Student: The target is a protein adenylyltransferase, or possibly one domain of it: MNKESAELNRIKPKIVRILKKYGVKKAGIFGSYARGEQKKRSDIDILAQIPKSVNLYDFIGIKQDLEEALGKKVDLVEYGYIRLELKNRILREEVKII

The starting design is a 75-residue minibinder: MDEALREFHRMAEEGLEANPEYEEDFEEFEEAIEEFLRAEEEGDEEAMEEALEKAYSLFRKIYLPYAQDRMLERQ

Here is the predicted structure of the unmutated complex.
Amino acid sequence: MNKESAELNRIKPKIVRILKKYGVKKAGIFGSYARGEQKKRSDIDILAQIPKSVNLYDFIGIKQDLEEALGKKVDLVEYGYIRLELKNRILREEVKII
Amino acid sequence: MDEALREFHRMAEEGLEANPEYEEDFEEFEEAIEEFLRAEEEGDEEAMEEALEKAYSLFRKIYLPYAQDRMLERQ
């Protein structure tokens, strides 16, 4: 495929491994990495269905584990908290990974 | 642990700065953090969990709209 598919496929296994460790069963990538427009310093934007058992420390822990593994900043957003006016755009651009 | 709470607080501050209409929610968020710290000092694990869940709920309300706007509009 194109370059953005190759980079996404390269980082995907790391993201999936960490998210599954915390019980995440549904996740995707959106933003610049989903569009193939990422720069070297771009944040990685991840959508996840976070289990109810995850508390604040777990949420921060997931973010930190991802950042350590990827060497990049990560923004982690729950599907249930996507604003309605952005939902169609985000879900259209999302690349599902779990 | 203190570092995780500081990061959490800083993120909520960013959300408030972007949308000052959340000031009352931010005050409740800070009260929930204080409740957590009191419960931790007392060793009351049930109160700690309740305070964290309250703080997390308010954090989501304050921070996530701002984070979504930032993610979609930054290039």

How does it sit?

Tutor: The binder's third helix runs along the target. Its Leu52, Tyr56 and Phe59 meet a hydrophobic patch around target Leu56, Tyr57 and Phe59, which the first two helices also reach. Farther along, binder Met71 and Leu72 cover target Phe30, and several arginines pair with target acids. All the structures and binding effects here come from computation rather than measurement.

Student: What happens in the first trial, with the binder's leucine 64 to glutamine and leucine 72 to valine?

Tutor: Predicted affinity increases greatly, and both mutations are carried forward. Gln64 still lies against target Tyr81, and its amide adds a hydrogen bond to the target's Glu78 backbone, which leucine's side chain cannot make. Val72 keeps target Phe30 and Leu86 while adding Arg89 and Ile90. The new hydrogen bond plausibly helps, but neither mutation is tested alone.

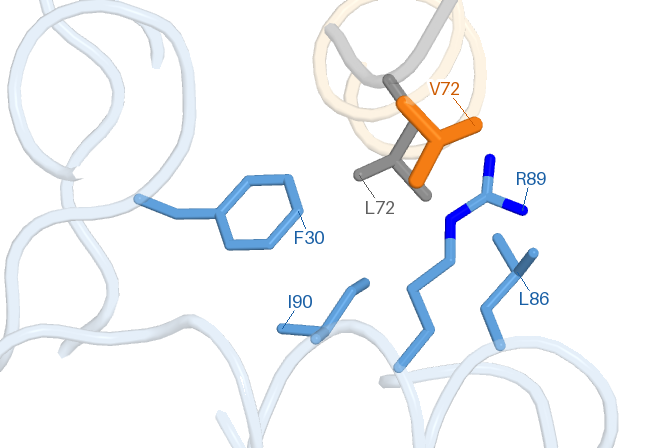
Leucine 72 to valine, with the old side chain gray, the new one orange, and target Phe30, Leu86, Arg89 and Ile90 blue. Each close-up shows one of several predicted models, with close polar atoms joined by dashes; the text goes by what most predictions agree on, which may be fewer bonds.

Student: Building on that, what about arginine 60 to glutamine and glutamine 75 to asparagine?

Tutor: The pair is computed to be unfavorable. Neutral Gln60 rests on target Phe59 and Tyr81 but gives up arginine's salt bridge to target Glu78, the likelier cost. Binder residue 75 only grazes the target in either form.

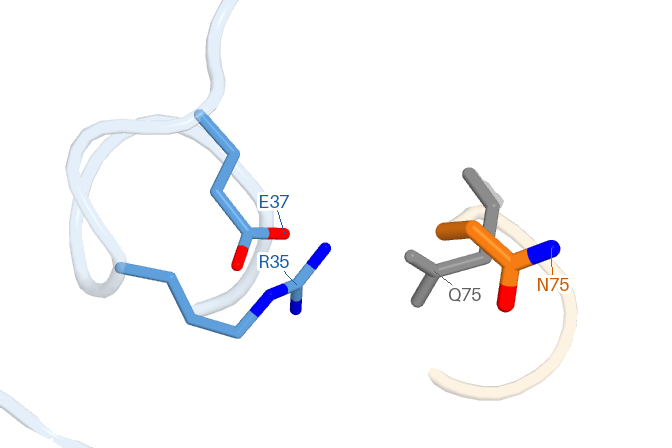
Glutamine 75 to asparagine, beside target Arg35 and Glu37.

Student: And glutamate 7 to aspartate with methionine 11 to phenylalanine?

Tutor: Predicted affinity decreases sharply. The shorter Asp7 hydrogen-bonds to target Gln64 but loses glutamate's contact with target Ile60 and its salt bridge to Lys63. Phe11 touches both of those residues, while binder Asp2 leaves target Tyr57. A rigid ring replacing flexible methionine may shift the first helix.

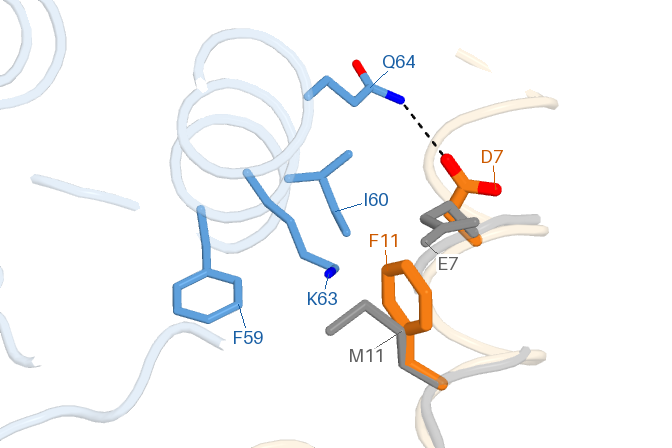
Methionine 11 to phenylalanine and glutamate 7 to aspartate, near target Ile60, Lys63 and Gln64.

Student: How do glycine 15 to alanine and tyrosine 56 to phenylalanine fare?

Tutor: Predicted affinity increases, making this the best design so far. The contacts don't explain it: binder Phe56 meets target Asn55, Leu56 and Phe59 just as tyrosine does, and residue 15 has no lasting contact. Alanine generally favors a helix more than glycine, so it may steady the binder.

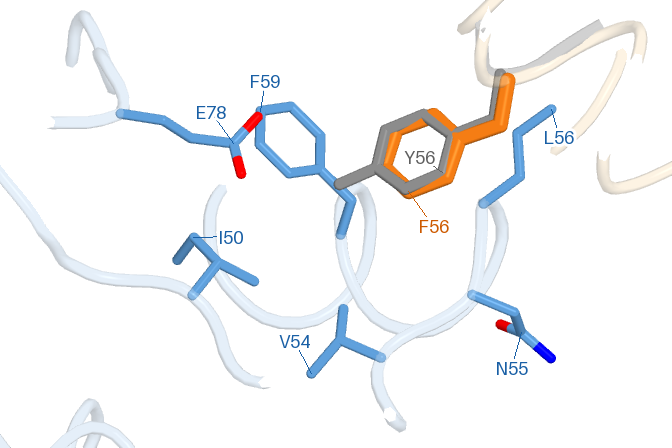
Tyrosine 56 to phenylalanine, among target Asn55, Leu56, Phe59 and Glu78.

Student: Next, phenylalanine 36 to tryptophan and phenylalanine 56 to glutamine?

Tutor: Together they are computed to be strongly unfavorable. Gln56 gains a hydrogen bond to the target's Leu56 backbone but loses target Phe59. Trp36 only brushes target Tyr57, which phenylalanine packs against, and binder Leu5 loses that ring too. A polar bond seems poor compensation for hydrophobic packing here.

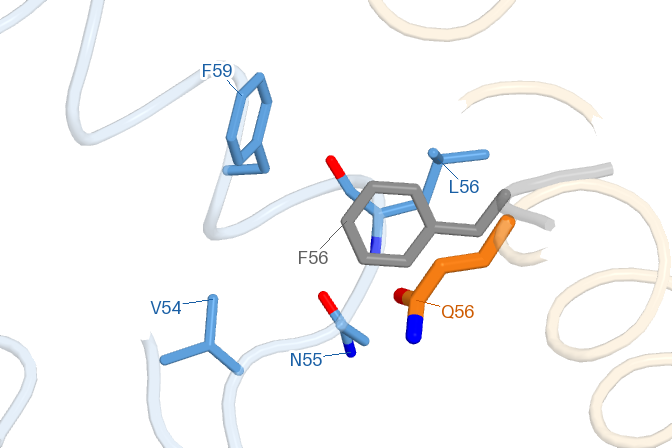
Phenylalanine 56 to glutamine, beside target Val54, Asn55, Leu56 and Phe59.

Student: What about glutamine 64 to tyrosine, glutamine 68 to arginine and methionine 71 to serine?

Tutor: There is a large decrease in predicted affinity. Tyr64 touches more of the target, but trades the Glu78 backbone bond for one to that residue's side chain. Arg68 loses glutamine's bond to the target's Arg83 backbone and brings positive charge near that arginine. Little Ser71 no longer reaches target Leu47 or Val77. Any of these could contribute.

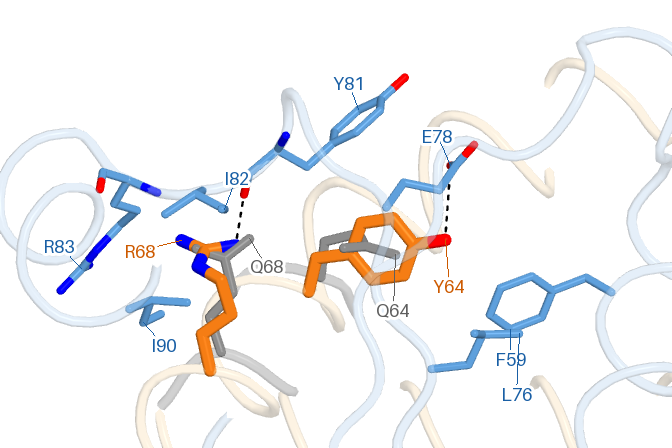
Glutamine 68 to arginine and glutamine 64 to tyrosine, near target Glu78, Tyr81, Ile82 and Arg83.

Student: And glutamine 64 to phenylalanine with valine 72 to glutamate?

Tutor: Predicted affinity decreases steeply. Phe64 spreads over target Phe59, Val77, Glu78 and Tyr81, but its ring cannot make glutamine's backbone bond. Glu72 forms a salt bridge with target Arg89 while leaving Phe30 and Ile90, and binder Met71 loses target Leu47 and Val77. A charge probably suits this greasy surface poorly.

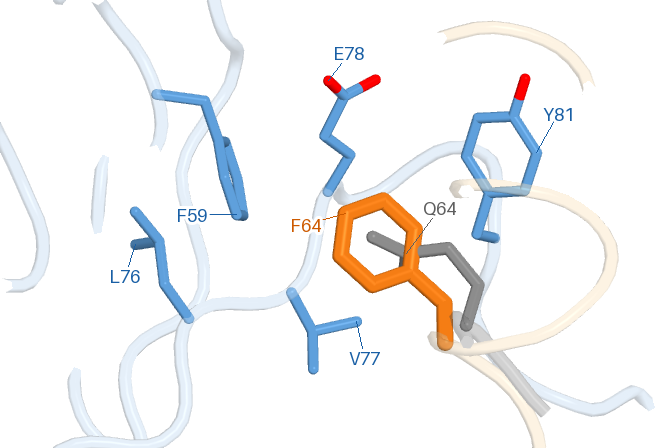
Glutamine 64 to phenylalanine, against target Phe59, Val77, Glu78 and Tyr81.

Student: Suppose we take phenylalanine 36 to tyrosine, leucine 52 to methionine and arginine 70 to leucine?

Tutor: That combination is computed to be unfavorable. Tyr36 keeps target Tyr57, and Met52 keeps target Leu56 and Tyr57 but drops Asn55. The clearest loss is at 70, where uncharged leucine cannot replace arginine's salt bridges to target Asp43 and Asp75.

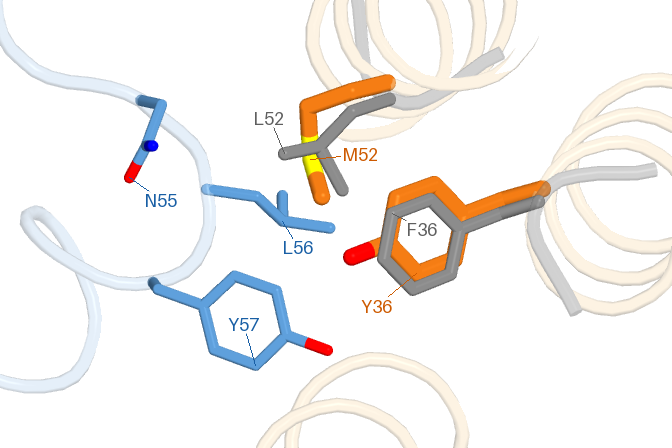
Leucine 52 to methionine and phenylalanine 36 to tyrosine, by target Asn55, Leu56 and Tyr57.

Student: What of phenylalanine 8 to alanine, glutamate 24 to glycine and glutamate 40 to arginine?

Tutor: Predicted affinity increases, and all three join the best design so far. Ala8 loses target Phe59 but keeps Leu56 and Ile60. Meanwhile binder Ala4, Phe59 and Tyr63 gain contacts with target Ile60, Leu56 and Phe59, respectively, so removing the ring may let the helices settle closer. Arg40 adds a hydrogen bond to target Tyr57, which glutamate does not hold, and residue 24 stays off the interface. The credit cannot be divided.

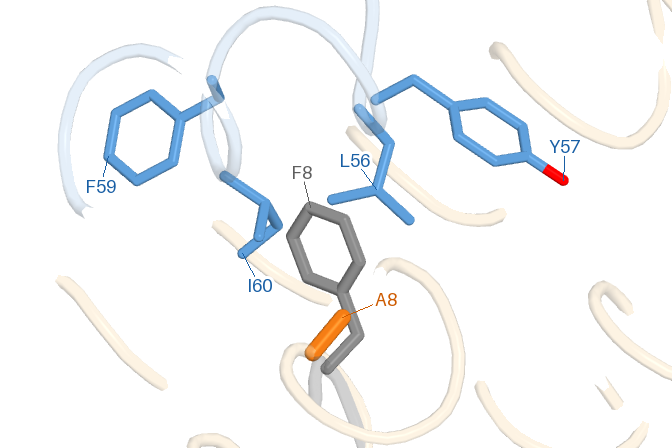
Phenylalanine 8 to alanine, facing target Leu56, Tyr57, Phe59 and Ile60.

Student: From there, leucine 52 to threonine and tyrosine 63 to isoleucine?

Tutor: Predicted affinity decreases. The smaller, more polar Thr52 hardly reaches target Leu56 and Tyr57, where leucine packs, and Ile63 loses tyrosine's contact with target Phe59. Both seem to leave the hydrophobic patch less covered.

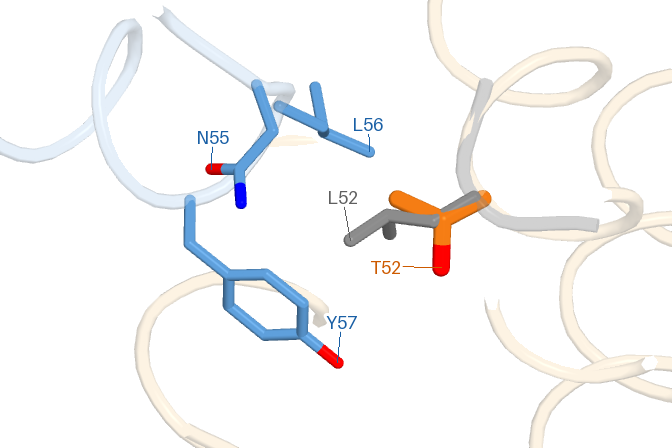
Leucine 52 to threonine, near target Asn55, Leu56 and Tyr57.

Student: How about phenylalanine 29 to tyrosine and glutamine 64 to aspartate?

Tutor: These are computed to be unfavorable. Either ring at 29 just skims target Leu56, so suspicion falls on Asp64. It cannot donate glutamine's hydrogen bonds to the backbone of target Leu76 and Glu78, and it sets a negative charge beside that glutamate.

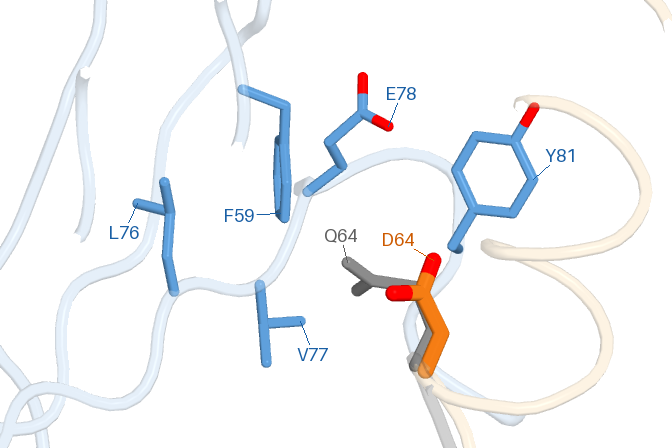
Glutamine 64 to aspartate, beside target Leu76, Val77, Glu78 and Tyr81.

Student: And glutamate 7 to proline with alanine 8 to leucine?

Tutor: Predicted affinity decreases here. Pro7 has only a faint contact with target Ile60, which glutamate lies against, and proline tends to distort helices. Leu8 touches the same target residues as alanine, while binder Ala4 and Met11 lose target Ile60. Distortion or added bulk could be displacing the first helix.

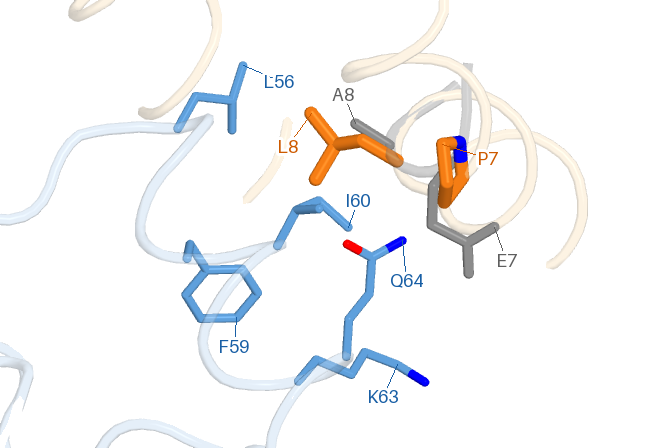
Alanine 8 to leucine and glutamate 7 to proline, near target Leu56, Ile60 and Gln64.

Student: What do phenylalanine 56 to lysine and tyrosine 63 to leucine do?

Tutor: They are computed to be highly unfavorable. Lys56 hydrogen-bonds to the backbone of target Lys52 and Val54, but neither it nor Leu63 retains the old ring's contact with target Phe59. Losing that aromatic packing is a likely cause.

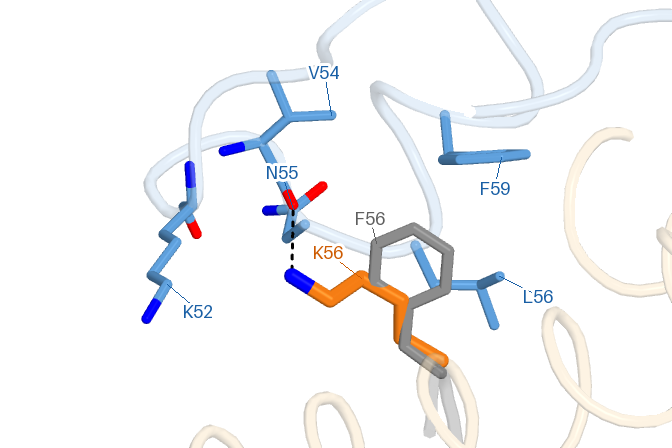
Phenylalanine 56 to lysine, with target Lys52, Val54, Leu56 and Phe59.

Student: Then leucine 5 to glutamine, phenylalanine 56 to arginine and glutamine 75 to methionine?

Tutor: Predicted affinity decreases, despite new contacts. Arg56 keeps target Leu56 and Phe59, drops Asn55 and forms a salt bridge with Glu78. The previously free residue 75 now reaches target Phe30, Arg89 and Glu93. Gln5 stays on target Tyr57 and adds a hydrogen bond, but binder Asp2 and Arg40 lose theirs to it. Those losses, or the cost of burying polar groups, may outweigh the gains.

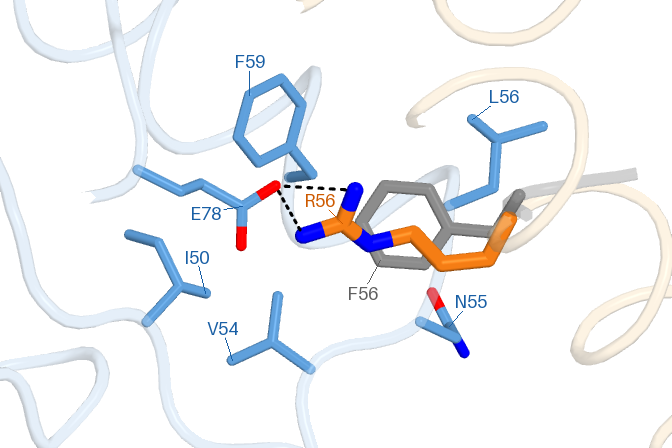
Phenylalanine 56 to arginine, among target Asn55, Leu56, Phe59 and Glu78.

Student: What about phenylalanine 56 to tyrosine and valine 72 to leucine?

Tutor: Predicted affinity is essentially unchanged, so the best design so far stays. Tyr56 preserves the ring's packing and adds a hydrogen bond to target Glu78. Leu72, like valine, meets target Phe30, Leu86 and Arg89. Both restore starting residues, hinting that the earlier gains owe more to Gln64 and Ala15, though opposing effects could cancel here.

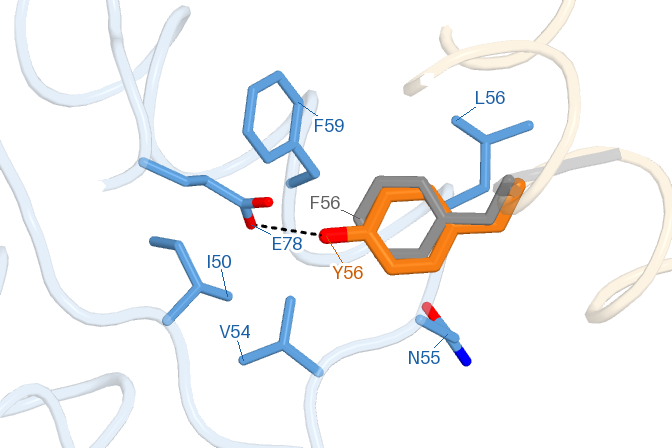
Phenylalanine 56 to tyrosine, near target Leu56, Phe59 and Glu78.

Student: And leucine 52 to isoleucine with alanine 67 to tryptophan?

Tutor: The result is computed to be very unfavorable. Ile52 keeps target Leu56 and Tyr57 but loses Asn55. Alanine 67 only skirts target Asp75 and Val77, whereas tryptophan presses against Phe30 and Val77. Far away, binder Asp2 and Arg40 lose their bonds to target Tyr57, so the large ring may tilt the binder.

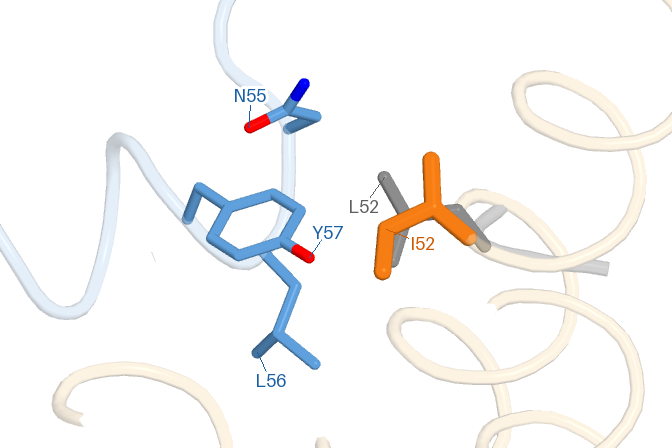
Leucine 52 to isoleucine, beside target Asn55, Leu56 and Tyr57.

Student: How do phenylalanine 36 to tyrosine, phenylalanine 59 to alanine and aspartate 69 to glutamate turn out?

Tutor: Predicted affinity decreases drastically, and the binder's placement is too uncertain to describe new contacts. Beforehand, binder Phe36 meets target Tyr57, Asp69 pairs with target Arg83, and binder Phe59 covers target Leu56 and Phe59. Removing that last ring is the least conservative mutation and my main suspect, but it is not isolated.

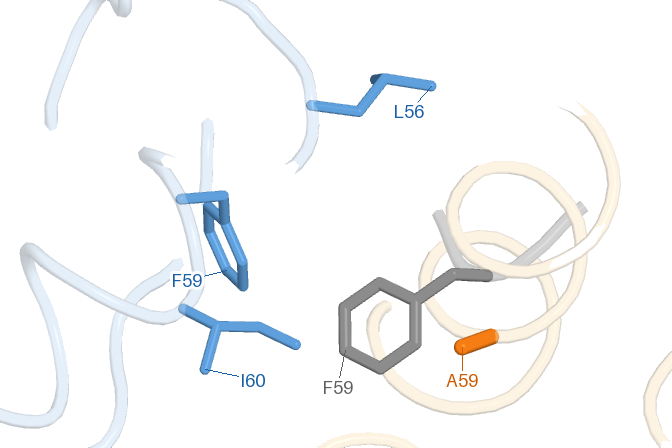
Phenylalanine 59 to alanine, with target Leu56, Phe59 and Ile60.

Student: What about arginine 60 to tyrosine, alanine 67 to arginine and arginine 70 to aspartate?

Tutor: A large decrease in affinity is predicted. Tyr60 adds packing on target Phe59 but turns the salt bridge with target Glu78 into a hydrogen bond. Asp70 loses contact altogether, and Arg67 takes over its predecessor's salt bridges to target Asp43 and Asp75. Relocating that charge does not rescue the combination, perhaps because 67 has little room.

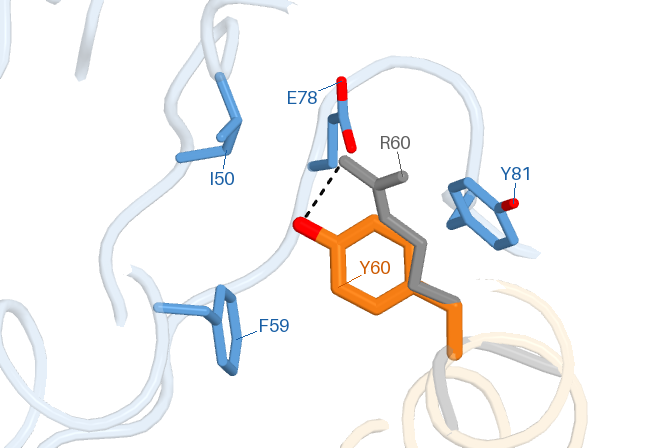
Arginine 60 to tyrosine, near target Phe59, Glu78 and Tyr81.

Student: Which design comes out best overall?

Tutor: The one from the ninth trial, which differs from the start by Ala8, Ala15, Gly24, Arg40, Phe56, Gln64 and Val72. Its predicted affinity is far higher, and its interface is modelled with confidence: MDEALREAHRMAEEALEANPEYEGDFEEFEEAIEEFLRAREEGDEEAMEEALEKAFSLFRKIYQPYAQDRMVERQ

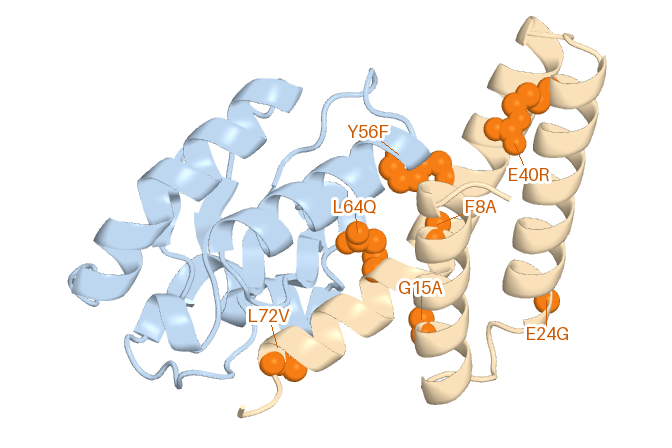
The final complex, with the target pale blue, the binder pale orange and side chains that differ from the start as orange spheres.

Student: So what does this target want from a binder?

Tutor: Every trial combines mutations, so preferences at single positions are inferences. Over target Leu56, Tyr57, Phe59 and Ile60, the predictions favor hydrophobic cover: binder Leu52, phenylalanine or tyrosine at 56, and Phe36, Phe59 and Tyr63. A small Ala8 fits alongside, with Asp2 and Arg40 hydrogen-bonding to target Tyr57.

Along the target backbone from Leu76 to Arg83, they favor the amides of binder Gln64 and Gln68. Binder Arg60 and Arg70 supply positive charge for target Glu78, Asp43 and Asp75. Around target Phe30, they favor binder Met71 and valine or leucine at 72.

The predictions argue against glutamine or a charge at binder position 56, acids at 64, 70 or 72, bulk at 67, proline in the first helix and shrinking residue 59. New contacts often fail to pay when they come at the expense of existing packing or backbone hydrogen bonds.